Q: One leucine on the toxin HicA, from Candidatus Nomurabacteria, meets all three binding loops of a modelled nanobody.

The target sequence is: MPKVPNYKQLHSVLTSLGFKIIRQKGSHVQYFNGSICITIPKHSNREVSIGVFLEVLKKLNINKDQFWKI

The starting nanobody is: QVQLQESGGGLVQAGGSLRLSCAASAATYRLYNAGWYRQAPGKERAAAAAADYFGSTTAADSVKGRFTISRDNAKNTVYLQMNSLKPEDTAVYYCAATLFGNSGLPYWGQGTQVTVSS

In silico complex, binder last:
Amino acid sequence: MPKVPNYKQLHSVLTSLGFKIIRQKGSHVQYFNGSICITIPKHSNREVSIGVFLEVLKKLNINKDQFWKI
Amino acid sequence: QVQLQESGGGLVQAGGSLRLSCAASAATYRLYNAGWYRQAPGKERAAAAAADYFGSTTAADSVKGRFTISRDNAKNTVYLQMNSLKPEDTAVYYCAATLFGNSGLPYWGQGTQVTVSS
């Protein structure tokens, strides 16, 4: 079964791709890379939902195997 | 806003080599697709070679085996090694790139002239 990232792993991948945090509203953090915004819930050391992960992959236009190579 | 700057163009004799570089001025954003297009006098701009972030490459048939594209993702830089140059390769070479998630037009550099003399 493919692994679902936690917040720290999502943050690490997004920052490696040059995304910057531009807004935090409650538990949600918004990232921007000059083209698109990605908003993810910040819950320390818990996996995000599969829906959140799939939405991130869709917005980045990458698959799960590519994500884990970043 | 991302700006792309090409370098490495110039005048070279047929059979020679040149290495083009393309650097992104907004170094914090990582490029998803990046590549080289060229426009010879009187012709339309055409793709020469491209590479994605993950190392997959393509090249036009007219340059396969002679041109090699490579990337340094940490430096946000794309290279085109051009070997066995022919007068037909004379063109302005443009760097073009997209960001992750970009569904719009690519960013373009201003171009660098490559002239291959016989």

Numbering sequentially along each chain, not by an antibody scheme, how do they fit together?

A: The structures are computed, and each binding outcome is a prediction, not a measurement. That leucine, target L17, lies against the binder's R30 in CDR1, Y53 in CDR2 and F100 in CDR3. F100 also touches target I62 and hydrogen-bonds through its backbone to target N33, while binder F54 covers target I62, Q66 and I70. Each step changes the best binder so far, called the parent sequence.

Q: Would swapping the starting design for the Y29Q, Y53G and F100G variant improve binding?

A: No, it is a large predicted setback. Three rings disappear: Y29 from target N33 and G34, and both Y53 and F100 from target L17. No reliable complex emerges, and the blame cannot be divided.

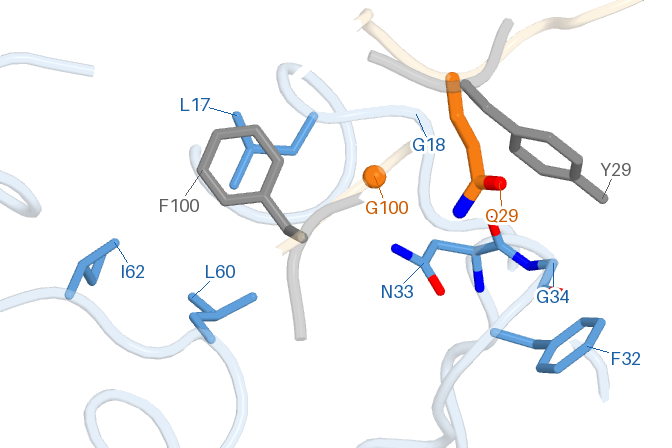
F100G and Y29Q overlaid on the parent pose, with old side chains gray, new ones orange and target residues, including L17, N33 and I62, blue. Throughout, dashed lines are the polar contacts of just the one model drawn; the description keeps to bonds found in a majority of the models.

Q: Do Y29S, F100L and G101H compromise binding relative to the parent sequence?

A: Yes, predicted binding suffers badly, and the binder's placement becomes uncertain. Leucine keeps position 100 hydrophobic but lacks the ring, while histidine adds bulk where glycine grazes target S35, I36, K59 and L60. Either could matter, as could losing Y29.

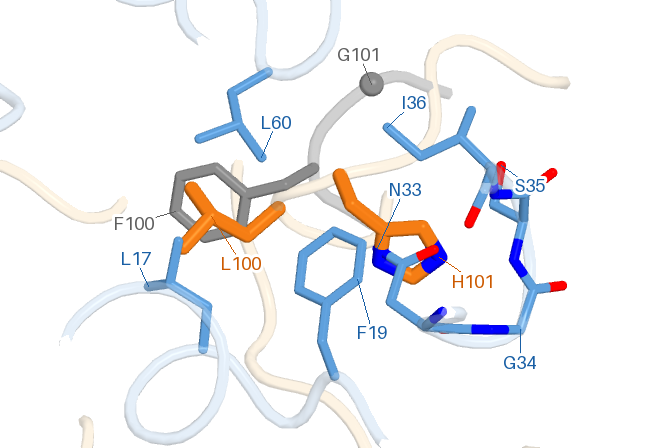
F100L and G101H overlaid on the parent pose near target L17, S35 and I36.

Q: Should I prioritize S103I when choosing which binders to make?

A: There is no particular reason to, as predicted binding is about the same. Neither serine nor isoleucine at this CDR3 position keeps steady contact with the target, and the parent sequence stays.

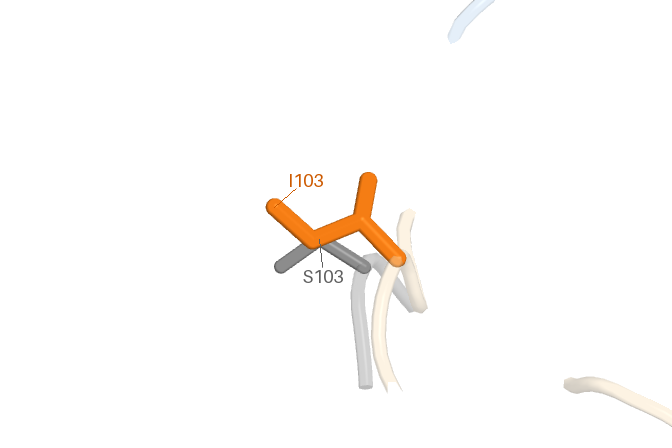
S103I, with no target residue close enough to draw.

Q: What do Y53R, L99R and G101M do to affinity?

A: They sharply reduce predicted affinity, leaving no dependable pose. Charged arginines replace side chains resting on target L17 and on target G34 and S35. Burying those charges may be costly, though the methionine could also interfere.

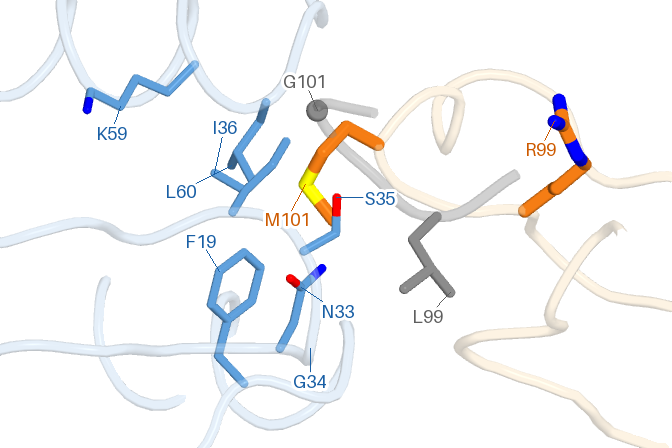
G101M and L99R near target G34, S35 and I36.

Q: Would switching to T28N, F54Y and F100G improve the binder?

A: No, a major setback is predicted, with no trustworthy complex. T28 ordinarily touches target K20, and both phenylalanines meet target I62. Deleting one ring and adding a hydroxyl to the other plausibly spoils that nonpolar fit.

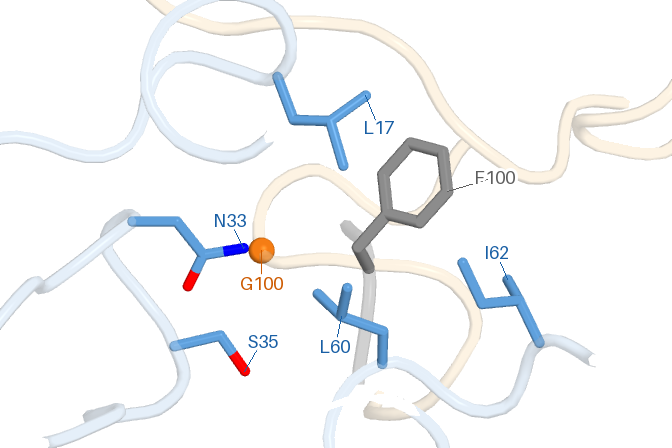
F100G overlaid on the parent pose near target L17, L60 and I62.

Q: Do Y29N, F54G and F100V weaken binding?

A: Yes, severely, according to the prediction. The binder has no settled position, perhaps because glycine and valine cannot cover target I62 and its neighbours as the two phenylalanines do.

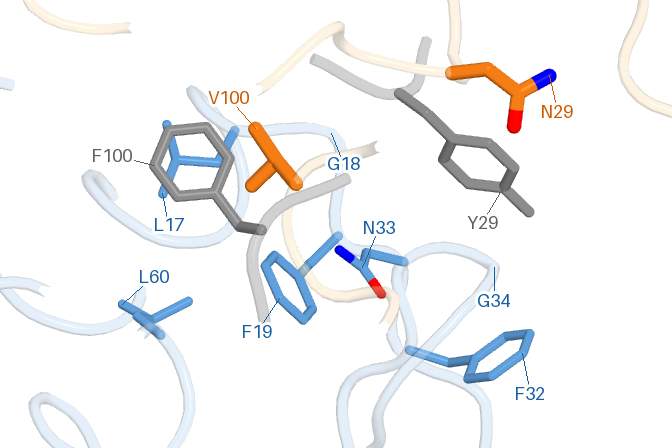
F100V and Y29N overlaid on the parent pose near target L17, N33 and G34.

Q: Should I prioritize Y29V, Y32R and G101D?

A: Yes, predicted binding rises, and this becomes the parent sequence. Where glycine only brushes the surface, D101 hydrogen-bonds to target S35 and fits against S35 and I36. Binder N102 gains a backbone hydrogen bond with target K59, although binder L99 loosens from S35.

CDR1 gives up some contact: V29 only skims target L17 and N33, and R32 loses the tyrosine's hydrogen bond to the target N61 backbone. Aspartate, a good acceptor for a serine hydroxyl, looks the likeliest contributor, but it is not tested alone.

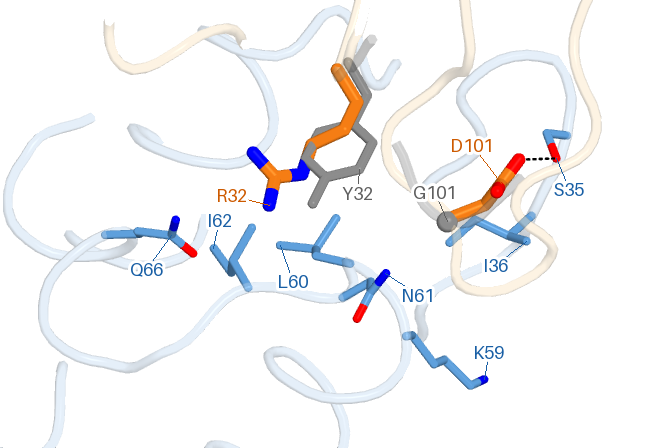
G101D and Y32R near target S35, I36 and N61.

Q: How do V29Y, F54T and D101Q affect affinity?

A: Predicted affinity drops steeply, and no clear pose remains. Restoring Y29 does not offset the other changes, which remove the ring on target I62, Q66 and I70 and the aspartate bonded to target S35.

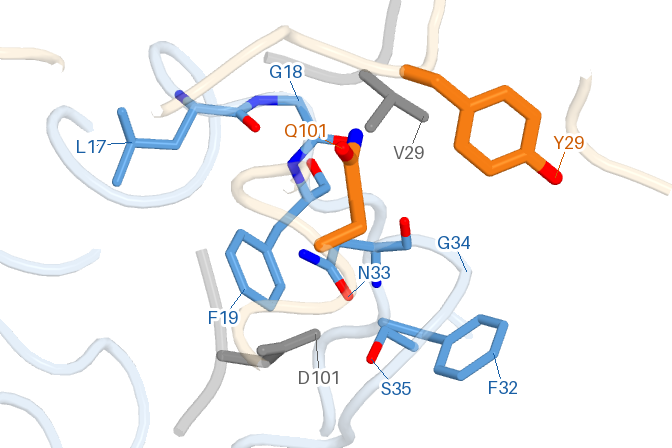
D101Q and V29Y overlaid on the parent pose near target N33, G34 and S35.

Q: Would T28E improve on the parent sequence?

A: No, it is predicted to be a lateral move and is not kept. Threonine rests against target K20, whereas glutamate only grazes target L17, G18 and K20, forming no salt bridge despite its complementary charge.

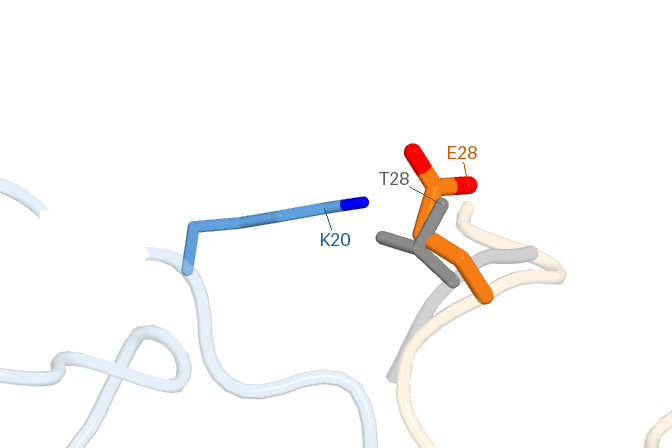
T28E beside target K20.

Q: Does R30S compromise binding?

A: Yes, the predicted loss is large. Serine still touches target L17 and bonds to the target S16 backbone, but the backbone hydrogen bond with L17 goes. Despite some new contacts elsewhere, binder F100 leaves target I62 and binder D101 loses its packing on target S35, suggesting that arginine helps seat the whole interface.

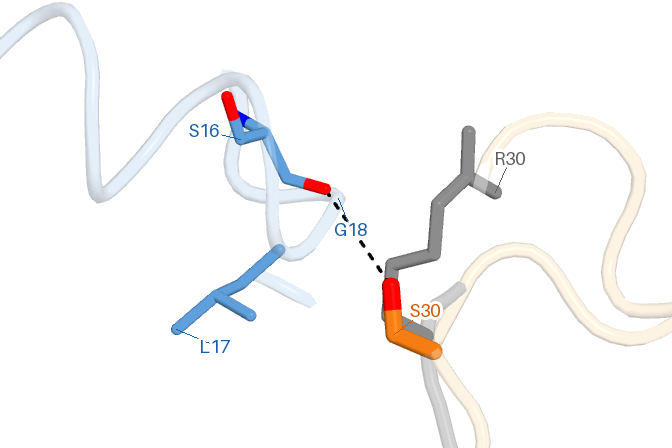
R30S beside target S16, L17 and G18.

Q: Does a variant with T28E, L99P and S103I deserve priority?

A: Yes, predicted binding rises greatly, and all three changes carry forward. E28 now forms a salt bridge with target K20, and I103 gains hydrophobic contact with target I36, which serine lacks. P99, like the leucine before it, hardly meets target N33 and S35. Since T28E and S103I each make little difference alone in earlier steps, proline may shape CDR3 so that they engage, but that is an inference.

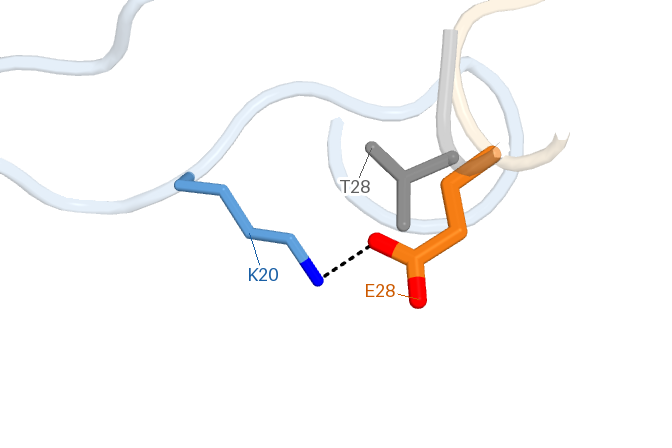
T28E beside target K20.

Q: What happens to affinity with E28W, R32M and I103Y?

A: It falls a long way in the prediction. W28 finds target N33 and G34, M32 finds target I62, and Y103 stays on target I36. However, the salt bridge disappears, along with the hydrogen bond that R32 makes to the target N61 backbone in this parent sequence, and binder R30's backbone bond with target L17. Added packing seems a poor substitute for those polar links.

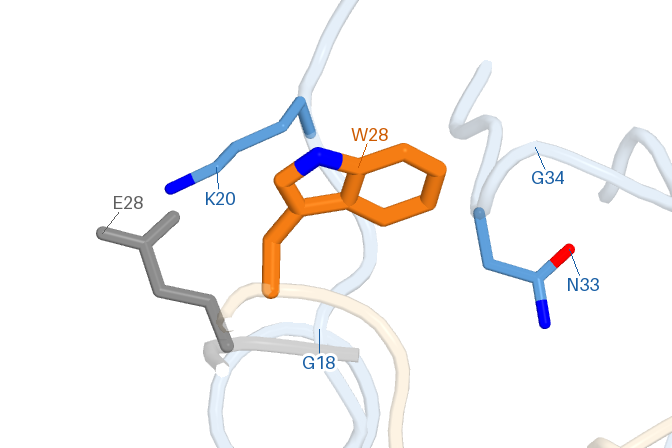
E28W near target K20, N33 and G34.

Q: Would adopting D52I, P99T and N102E improve binding?

A: No, a heavy loss is predicted, with no reliable placement. D52 has no steady target contact, but N102 lies against target K59 and shares a backbone bond with it. Glutamate might seem suited to that lysine, yet it or the loss of proline could disturb the loop.

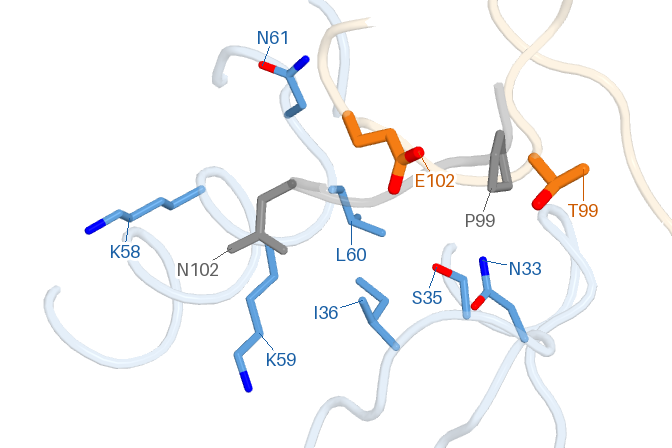
N102E and P99T overlaid on the parent pose near target S35, K58 and K59.

Q: Does P106R compromise binding?

A: No, it is a predicted improvement and joins the parent sequence. Neither residue at this CDR3 position steadily touches the target, but neighbouring L105 now settles against target S35. The benefit appears indirect, perhaps from freeing the backbone of proline's constraint.

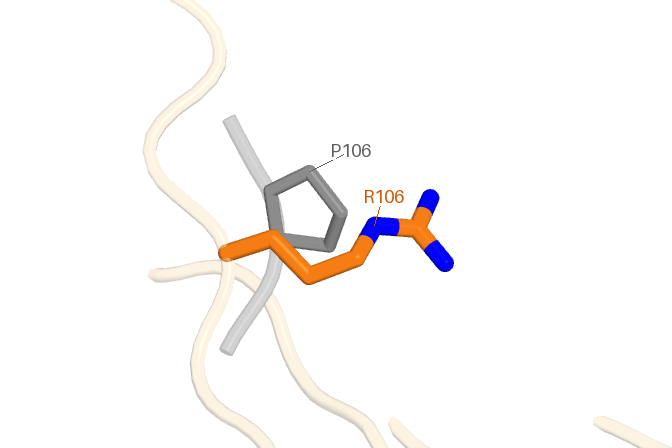
P106R, with no target residue close enough to draw.

Q: Should I prioritize R32K, F100G and I103L?

A: No, predicted binding falls sharply and the pose is unresolved. The changes facing target N61 and I36 are conservative, so suspicion falls on removing the F100 ring, which in the parent sequence spans target L17, L60 and I62.

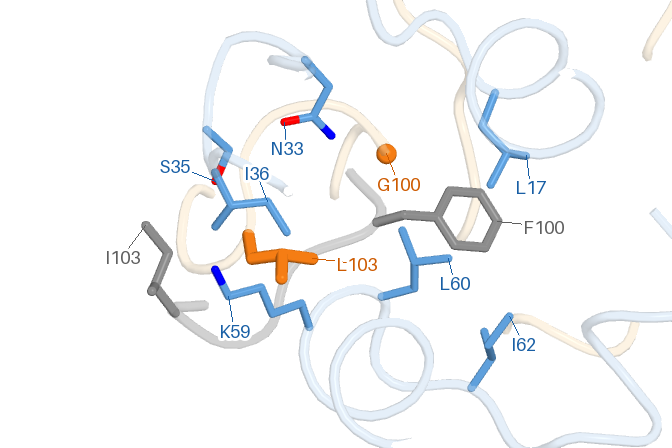
F100G and I103L overlaid on the parent pose near target L17, I36 and I62.

Q: What does R30S do to affinity in this parent sequence?

A: It reduces predicted affinity, though less drastically than before. Serine keeps both the packing and the backbone bond with target L17, so the contacts do not explain the loss.

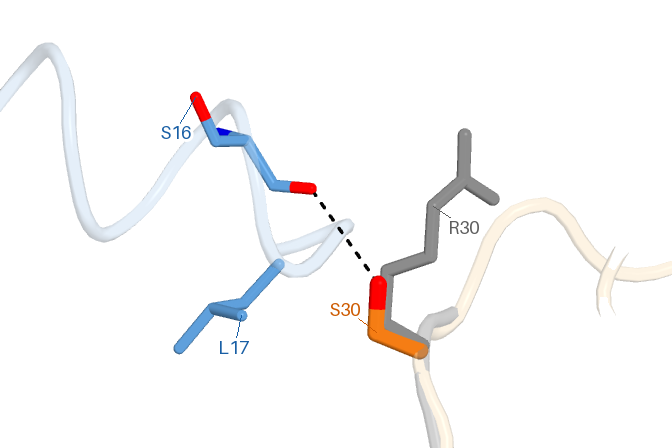
R30S beside target S16 and L17.

Q: Would R32M, F100I and I103M make a better binder?

A: No, the prediction is much worse, with no convincing complex. Branched isoleucine may fit target L17, L60 and I62 less well than a flat ring, although the methionines also replace residues touching target N61 and I36.

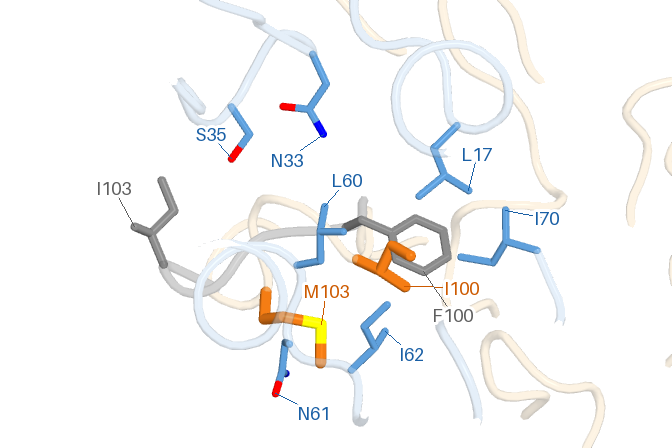
F100I and I103M overlaid on the parent pose near target L17, L60 and I62.

Q: Do R32T, F100Y and D101A weaken binding?

A: Yes, the predicted loss is again large, and the arrangement is uncertain. Tyrosine brings a hydroxyl to a nonpolar patch, alanine cannot make aspartate's hydrogen bond to target S35, and threonine may fall short of target N61. Any of these could contribute.

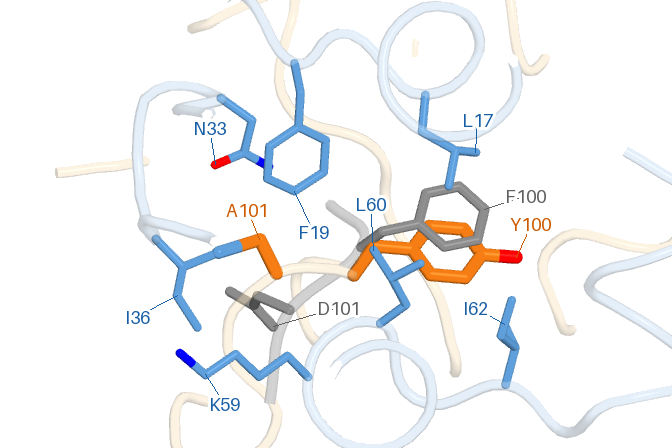
F100Y and D101A near target L17, I36 and L60.

Q: Which design comes out best overall?

A: The one carrying T28E, Y29V, Y32R, L99P, G101D, S103I and P106R. It has a confidently modelled interface and is predicted to bind far better than the start.

Its sequence is: QVQLQESGGGLVQAGGSLRLSCAASAAEVRLRNAGWYRQAPGKERAAAAAADYFGSTTAADSVKGRFTISRDNAKNTVYLQMNSLKPEDTAVYYCAATPFDNIGLRYWGQGTQVTVSS

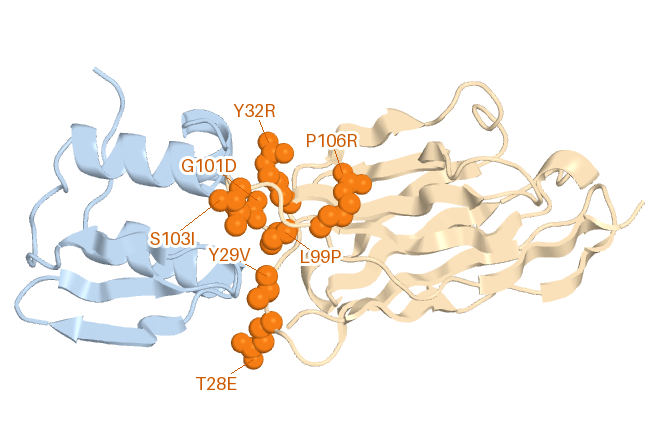
The final complex, with the target pale blue, the binder pale orange and side chains that differ from the start as orange spheres.

Q: What does this target want from a binder?

A: The predictions favor an aromatic core: binder F100 on target L17, L60 and I62, Y53 on L17, and F54 on I62, Q66 and I70. Every variant replacing one of these fares much worse, though always with other changes present. The evidence for arginine at binder position 30, against target L17, is more direct, because serine alone lowers predicted binding in two backgrounds.

Around that core, they favor acidic side chains at binder positions 28 and 101, facing target K20 and S35, and a hydrophobic isoleucine at 103 against target I36. Binder R32 meets target N61, and binder N102 pairs its backbone with target K59. CDR3 shape seems to matter too, with proline at 99 and arginine at 106.

They argue against shrinking the core rings, making them more polar, or trading the surrounding polar links for bulk. A change that looks neutral alone may still be worth trying in combination.